User: The target is a bacterial prophage maintenance system killer protein: MTAERHEPRWLSRLVLDAIQHDTIATHGGLPGFRDESALESALTRPRHRFAYGETADVAELGAAYGYAIARNHPYVDGNKRTAFLAMVVFVELNGLRFEATEADVVDVMLRLAAGEIQEADLAEWLRKRTAARS

The starting binder is a nanobody: EVQLVESGGGLVQPGGSLRLSCAASGFEIIIATMSWVRQAPGKGLEWIGRITIDESTDYNPSLQSLVTISRDNSKNTLYLQMNSLRAEDTATYYCARAKSVYSFTPGYWGQGTTVTVSS

Where do they meet?

Model: The binder's CDR1 loop lies against the target's helical Val15, Ala18 and Ile19. CDR2 meets target Glu92, Leu93 and Arg133, while CDR3 covers a largely hydrophobic patch including target Phe84, Val88, Phe98 and Val105. Numbering is sequential along each chain, with no antibody scheme. All structures and binding outcomes here are predicted by a model, not measured.

User: What does the binder change Thr52Tyr do in CDR2?

Model: It comes out far ahead in the prediction and becomes the parent sequence, the basis for subsequent changes. Threonine only grazes Arg133 in a target loop, whereas tyrosine packs against it, plausibly because a ring offers arginine a broad surface. Binder Ile31 also gains contact with target Asp22.

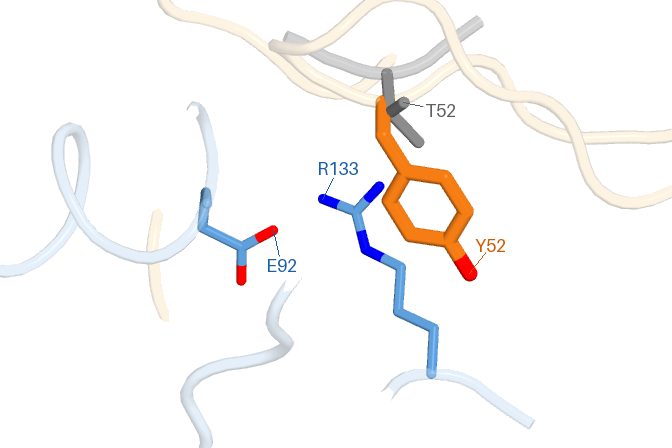
Thr52Tyr, with the old side chain gray, the new one orange, and target Glu92 and Arg133 blue. These views use one predicted model apiece and draw its polar contacts as dashes; only those that persist from model to model count as bonds in the text.

User: How about Arg97His in CDR3?

Model: This is predicted to be damaging, so the parent sequence stays. The binder's arginine brushes target Asp22, while histidine finds no steady partner. Binder Ile30 also loses target Val15, and binder Tyr102 loses its hydrogen bond to target Glu102, suggesting that the arginine helps position the loops.

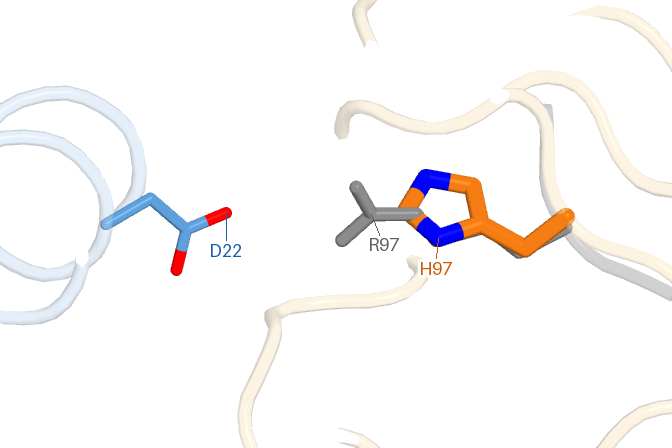
Arg97His beside target Asp22.

User: And Tyr102Asn, also in CDR3?

Model: It falls far behind in the prediction. Tyrosine lies against target Phe84, Phe98, Glu102 and Val105 and hydrogen-bonds to that glutamate. Asparagine keeps only Phe84, and is probably too short and polar for this patch.

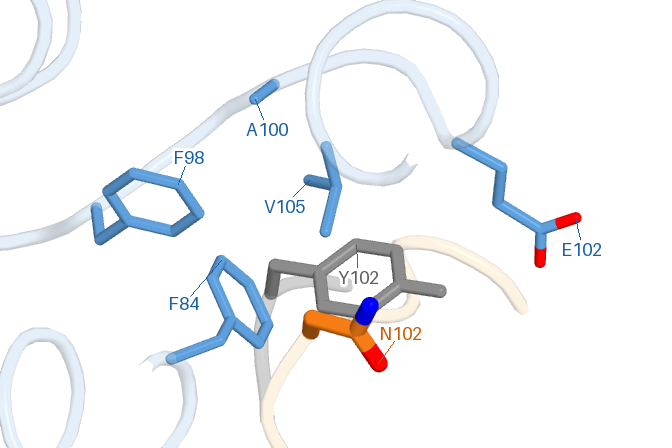
Tyr102Asn among target Phe84, Phe98, Glu102 and Val105.

User: What happens with Phe27His in CDR1?

Model: The change is predicted to be tolerated, about level with the parent sequence, and is not carried forward. Either ring merely skims target Asp22, which may be why the swap matters little.

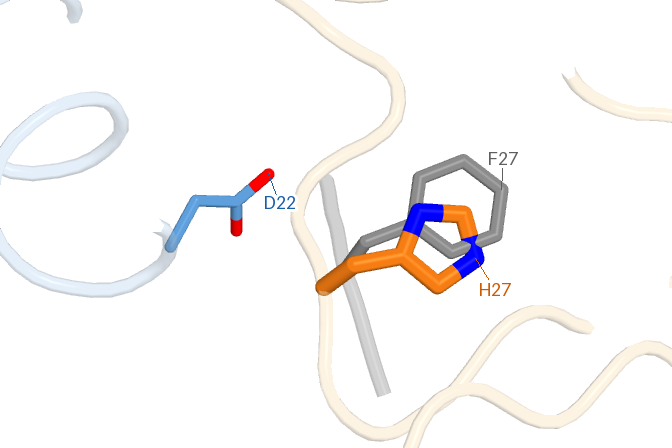
Phe27His near target Asp22.

User: How does Val101Trp fare in CDR3?

Model: It comes out behind in the prediction. Valine rests on the target's helical Leu85 and Val88. Tryptophan meets target Phe98 and Ala100 instead, and binder Ile53 loses target Glu92. The larger side chain seems to shift how the binder sits.

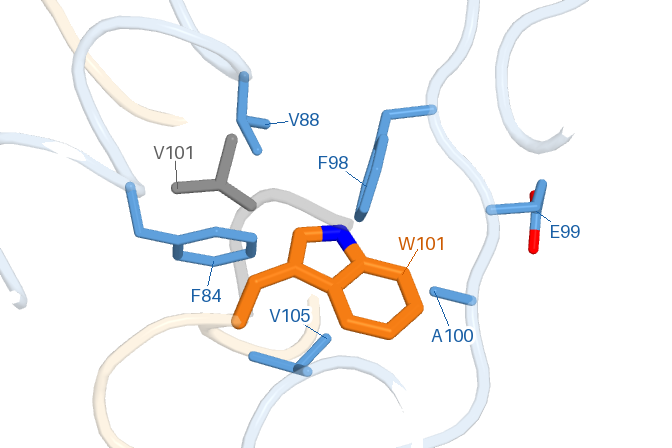
Val101Trp near target Val88, Phe98 and Ala100, with the old binder laid onto the new pose.

User: What about Ile31Trp in CDR1?

Model: That is predicted to be severely damaging. Isoleucine fits against target Ala18, Ile19 and Asp22. The variant cannot be placed reliably, so its contacts are unknown, though crowding against the helix is a reasonable guess.

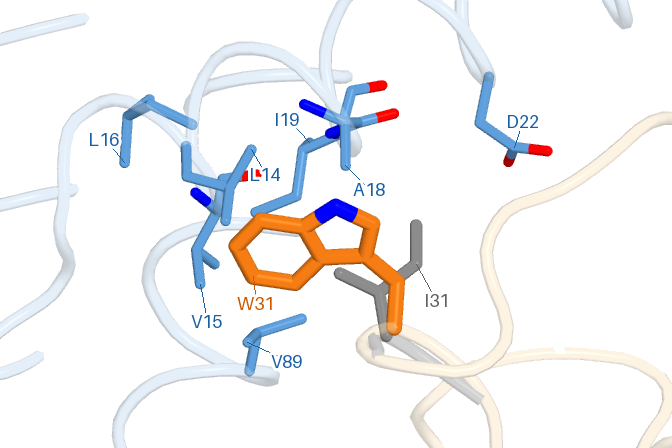
Ile31Trp laid onto the earlier pose, near target Ala18, Ile19 and Asp22.

User: What does the round with Tyr52Arg show?

Model: Arginine comes out behind in the prediction. Tyrosine's packing against target Arg133 disappears, and nothing steady replaces it. Bringing one positive charge near another may also be unfavorable.

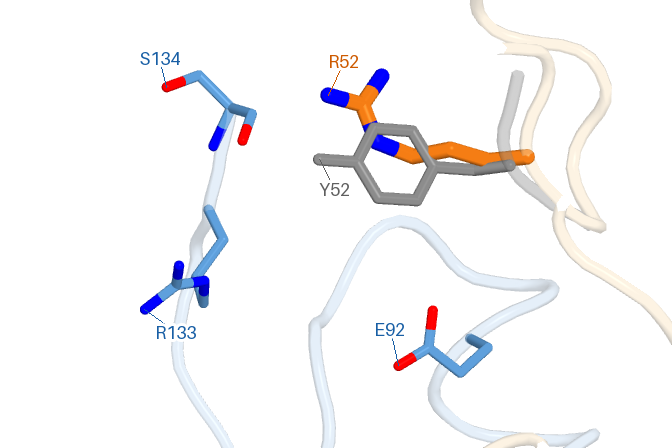
Tyr52Arg with target Glu92, Arg133 and Ser134.

User: How does Tyr102Met compare with the parent sequence?

Model: It is predicted to be damaging. Methionine retains target Phe84, Phe98 and Val105 but loses both the packing and the hydrogen bond with target Glu102. Binder Ile31 also loses target Asp22. The setback is smaller than with asparagine, suggesting that hydrophobic bulk does part of tyrosine's job.

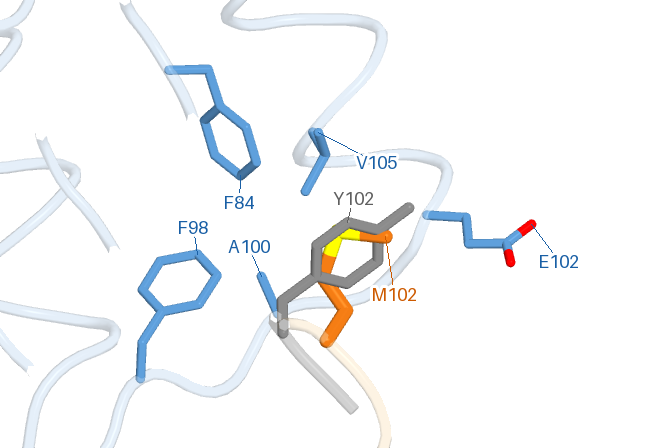
Tyr102Met among target Phe84, Phe98, Glu102 and Val105.

User: And Tyr52Ala?

Model: The prediction puts it far behind. Alanine hardly reaches target Arg133, against which the ring packs. Binder Ile30 loses target Val15, and binder Tyr102 no longer hydrogen-bonds to target Glu102, so the ring at position 52 may steady the wider interface.

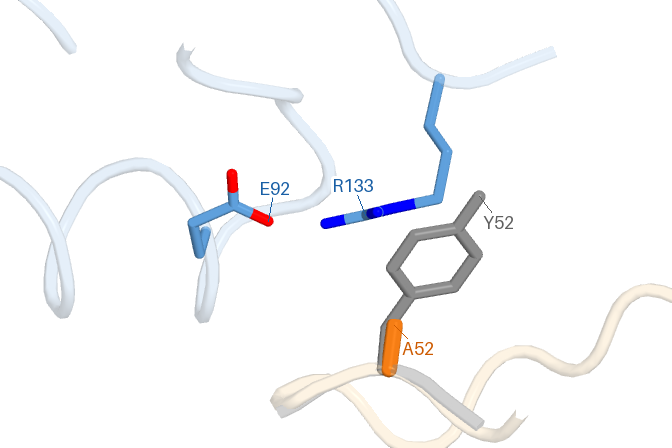
Tyr52Ala beside target Glu92 and Arg133.

User: What is the effect of Tyr102Gly?

Model: It is predicted to be highly damaging. Tyrosine's packing and hydrogen bond give way to glancing contacts with target Glu92, Arg97 and Phe98, and binder Ile53 loses target Val89 and Glu92. With no side chain, glycine probably leaves the patch uncovered and loosens CDR3.

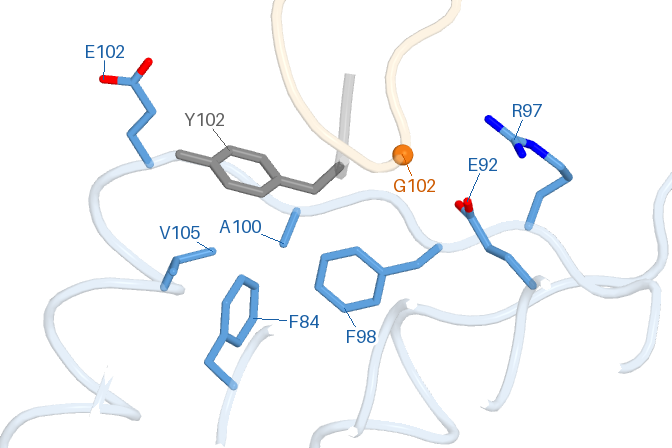
Tyr102Gly with target Phe84, Glu92, Arg97, Phe98 and Glu102.

User: How does Asp54Glu do in CDR2?

Model: It comes out far behind in the prediction. Aspartate sits against target Leu93 and forms a salt bridge with target Arg133, while the glutamate variant has no dependable placement. Since the charge is unchanged, side-chain length or loop shape may be what matters.

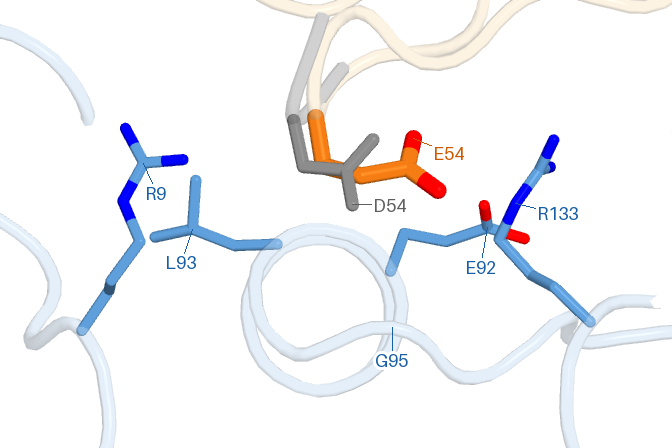
Asp54Glu near target Arg9, Leu93 and Arg133.

User: What about Ala32Tyr in CDR1?

Model: This is predicted to be advantageous, and it joins Tyr52 in the parent sequence. Alanine has no steady target contact, but tyrosine packs against target Asp22 and hydrogen-bonds to it, plausibly because it has the reach and a donor suited to a carboxylate. CDR3 adjusts too: binder Tyr102 gains target Leu85 and binder Phe104 gains target Glu92, while binder Val101 loses target Val88.

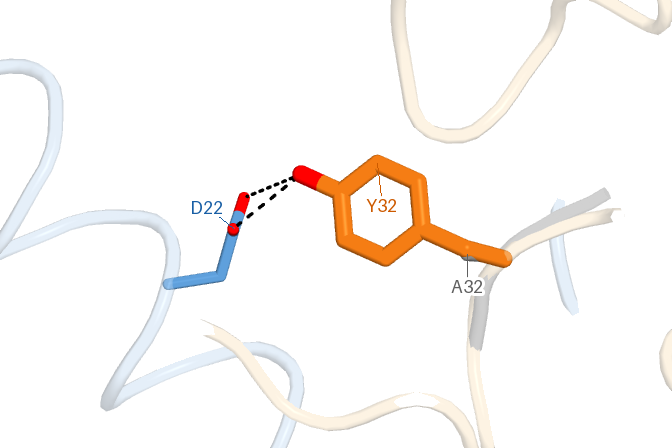
Ala32Tyr beside target Asp22.

User: On that parent sequence, what does Tyr102Pro do?

Model: Proline lands far behind in the prediction. Tyrosine here contacts target Phe84, Leu85, Val88, Phe98 and Val105 and hydrogen-bonds to target Glu102. Proline keeps only Phe98, probably because its compact ring can neither span the patch nor donate a hydrogen bond.

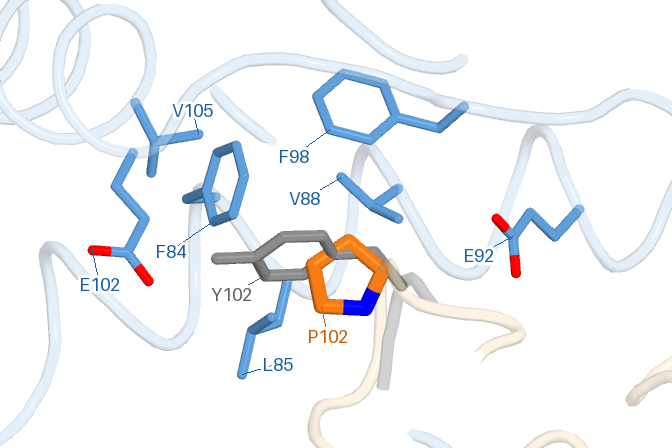
Tyr102Pro among target Phe84, Leu85, Val88, Phe98, Glu102 and Val105.

User: And the round with Ile31Gln?

Model: The change is predicted to be severely damaging. Isoleucine lies against target Ala18, Ile19 and Asp22, whereas glutamine yields no trustworthy arrangement from which to read contacts. A flexible, polar side chain may suit this partly hydrophobic surface poorly.

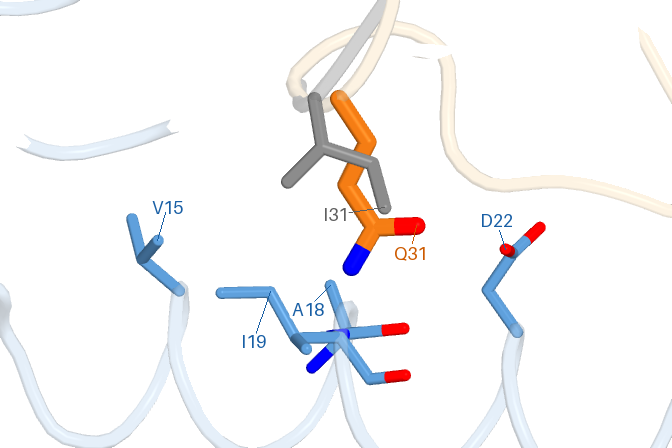
Ile31Gln laid onto the earlier pose, near target Val15, Ala18, Ile19 and Asp22.

User: How does Glu28Phe fare in CDR1?

Model: It comes out ahead in the prediction and enters the parent sequence. Glutamate rests on target Ala18, and phenylalanine keeps that contact while adding target His21. The ring likely covers more of the helix face, and removing a negative charge near target Asp22 might also help.

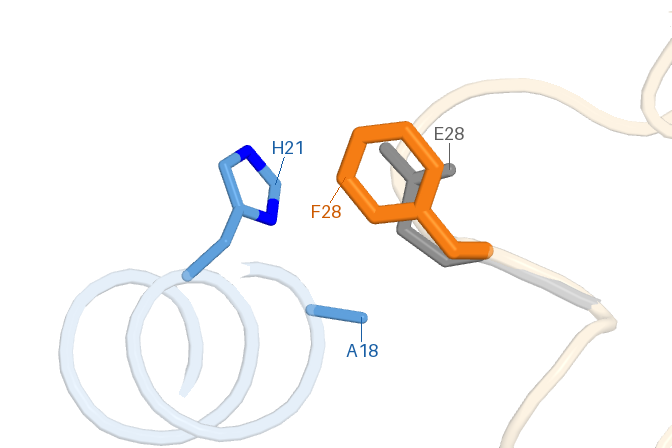
Glu28Phe with target Ala18 and His21.

User: What happens with Asp54Tyr?

Model: It is predicted to be highly damaging, leaving the parent sequence as it is. Aspartate has a backbone hydrogen bond with target Arg9, packing with target Leu93 and the salt bridge to target Arg133. The variant's position is too uncertain to assign contacts. Together with the glutamate result, this suggests a need for a short acidic side chain.

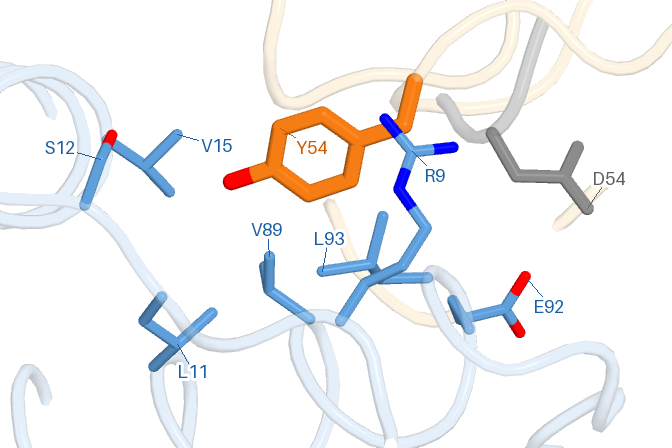
Asp54Tyr near target Arg9, Val15, Glu92 and Leu93.

User: Which design is best overall?

Model: The one carrying Glu28Phe, Ala32Tyr and Thr52Tyr, which comes out far ahead of the start in the prediction and has a confidently modelled interface: EVQLVESGGGLVQPGGSLRLSCAASGFFIIIYTMSWVRQAPGKGLEWIGRIYIDESTDYNPSLQSLVTISRDNSKNTLYLQMNSLRAEDTATYYCARAKSVYSFTPGYWGQGTTVTVSS

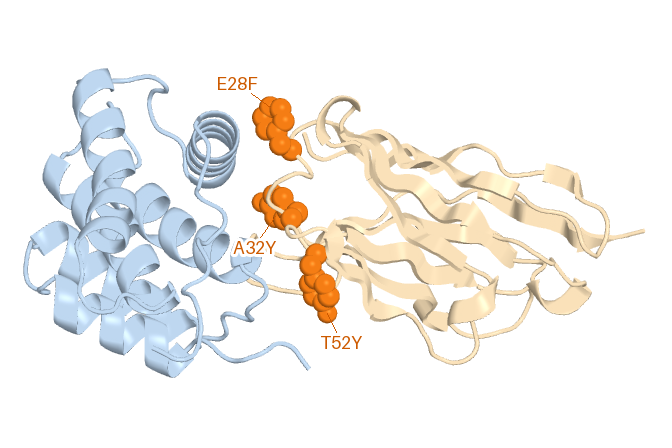
The final complex, with the target pale blue, the binder pale orange, and side chains that differ from the start as orange spheres.

User: What does this target want from a binder?

Model: In CDR1, the predictions favor aromatic Phe28 against target Ala18 and His21, medium-sized hydrophobic Ile31 against target Ala18 and Ile19, and Tyr32 hydrogen-bonding to target Asp22. In CDR2, they favor a ring and a short acid, Tyr52 and Asp54, both engaging target Arg133. In CDR3, they favor compact Val101 beside Tyr102, which covers the hydrophobic patch while hydrogen-bonding to target Glu102.

On the binder, the predictions argue against small or positive residues at 52, bulky or polar ones at 31, longer ones at 54, tryptophan at 101 and histidine in place of Arg97. Every replacement tried for Tyr102 comes out behind, so they favor keeping both its hydrophobic ring and its hydrogen-bond donor.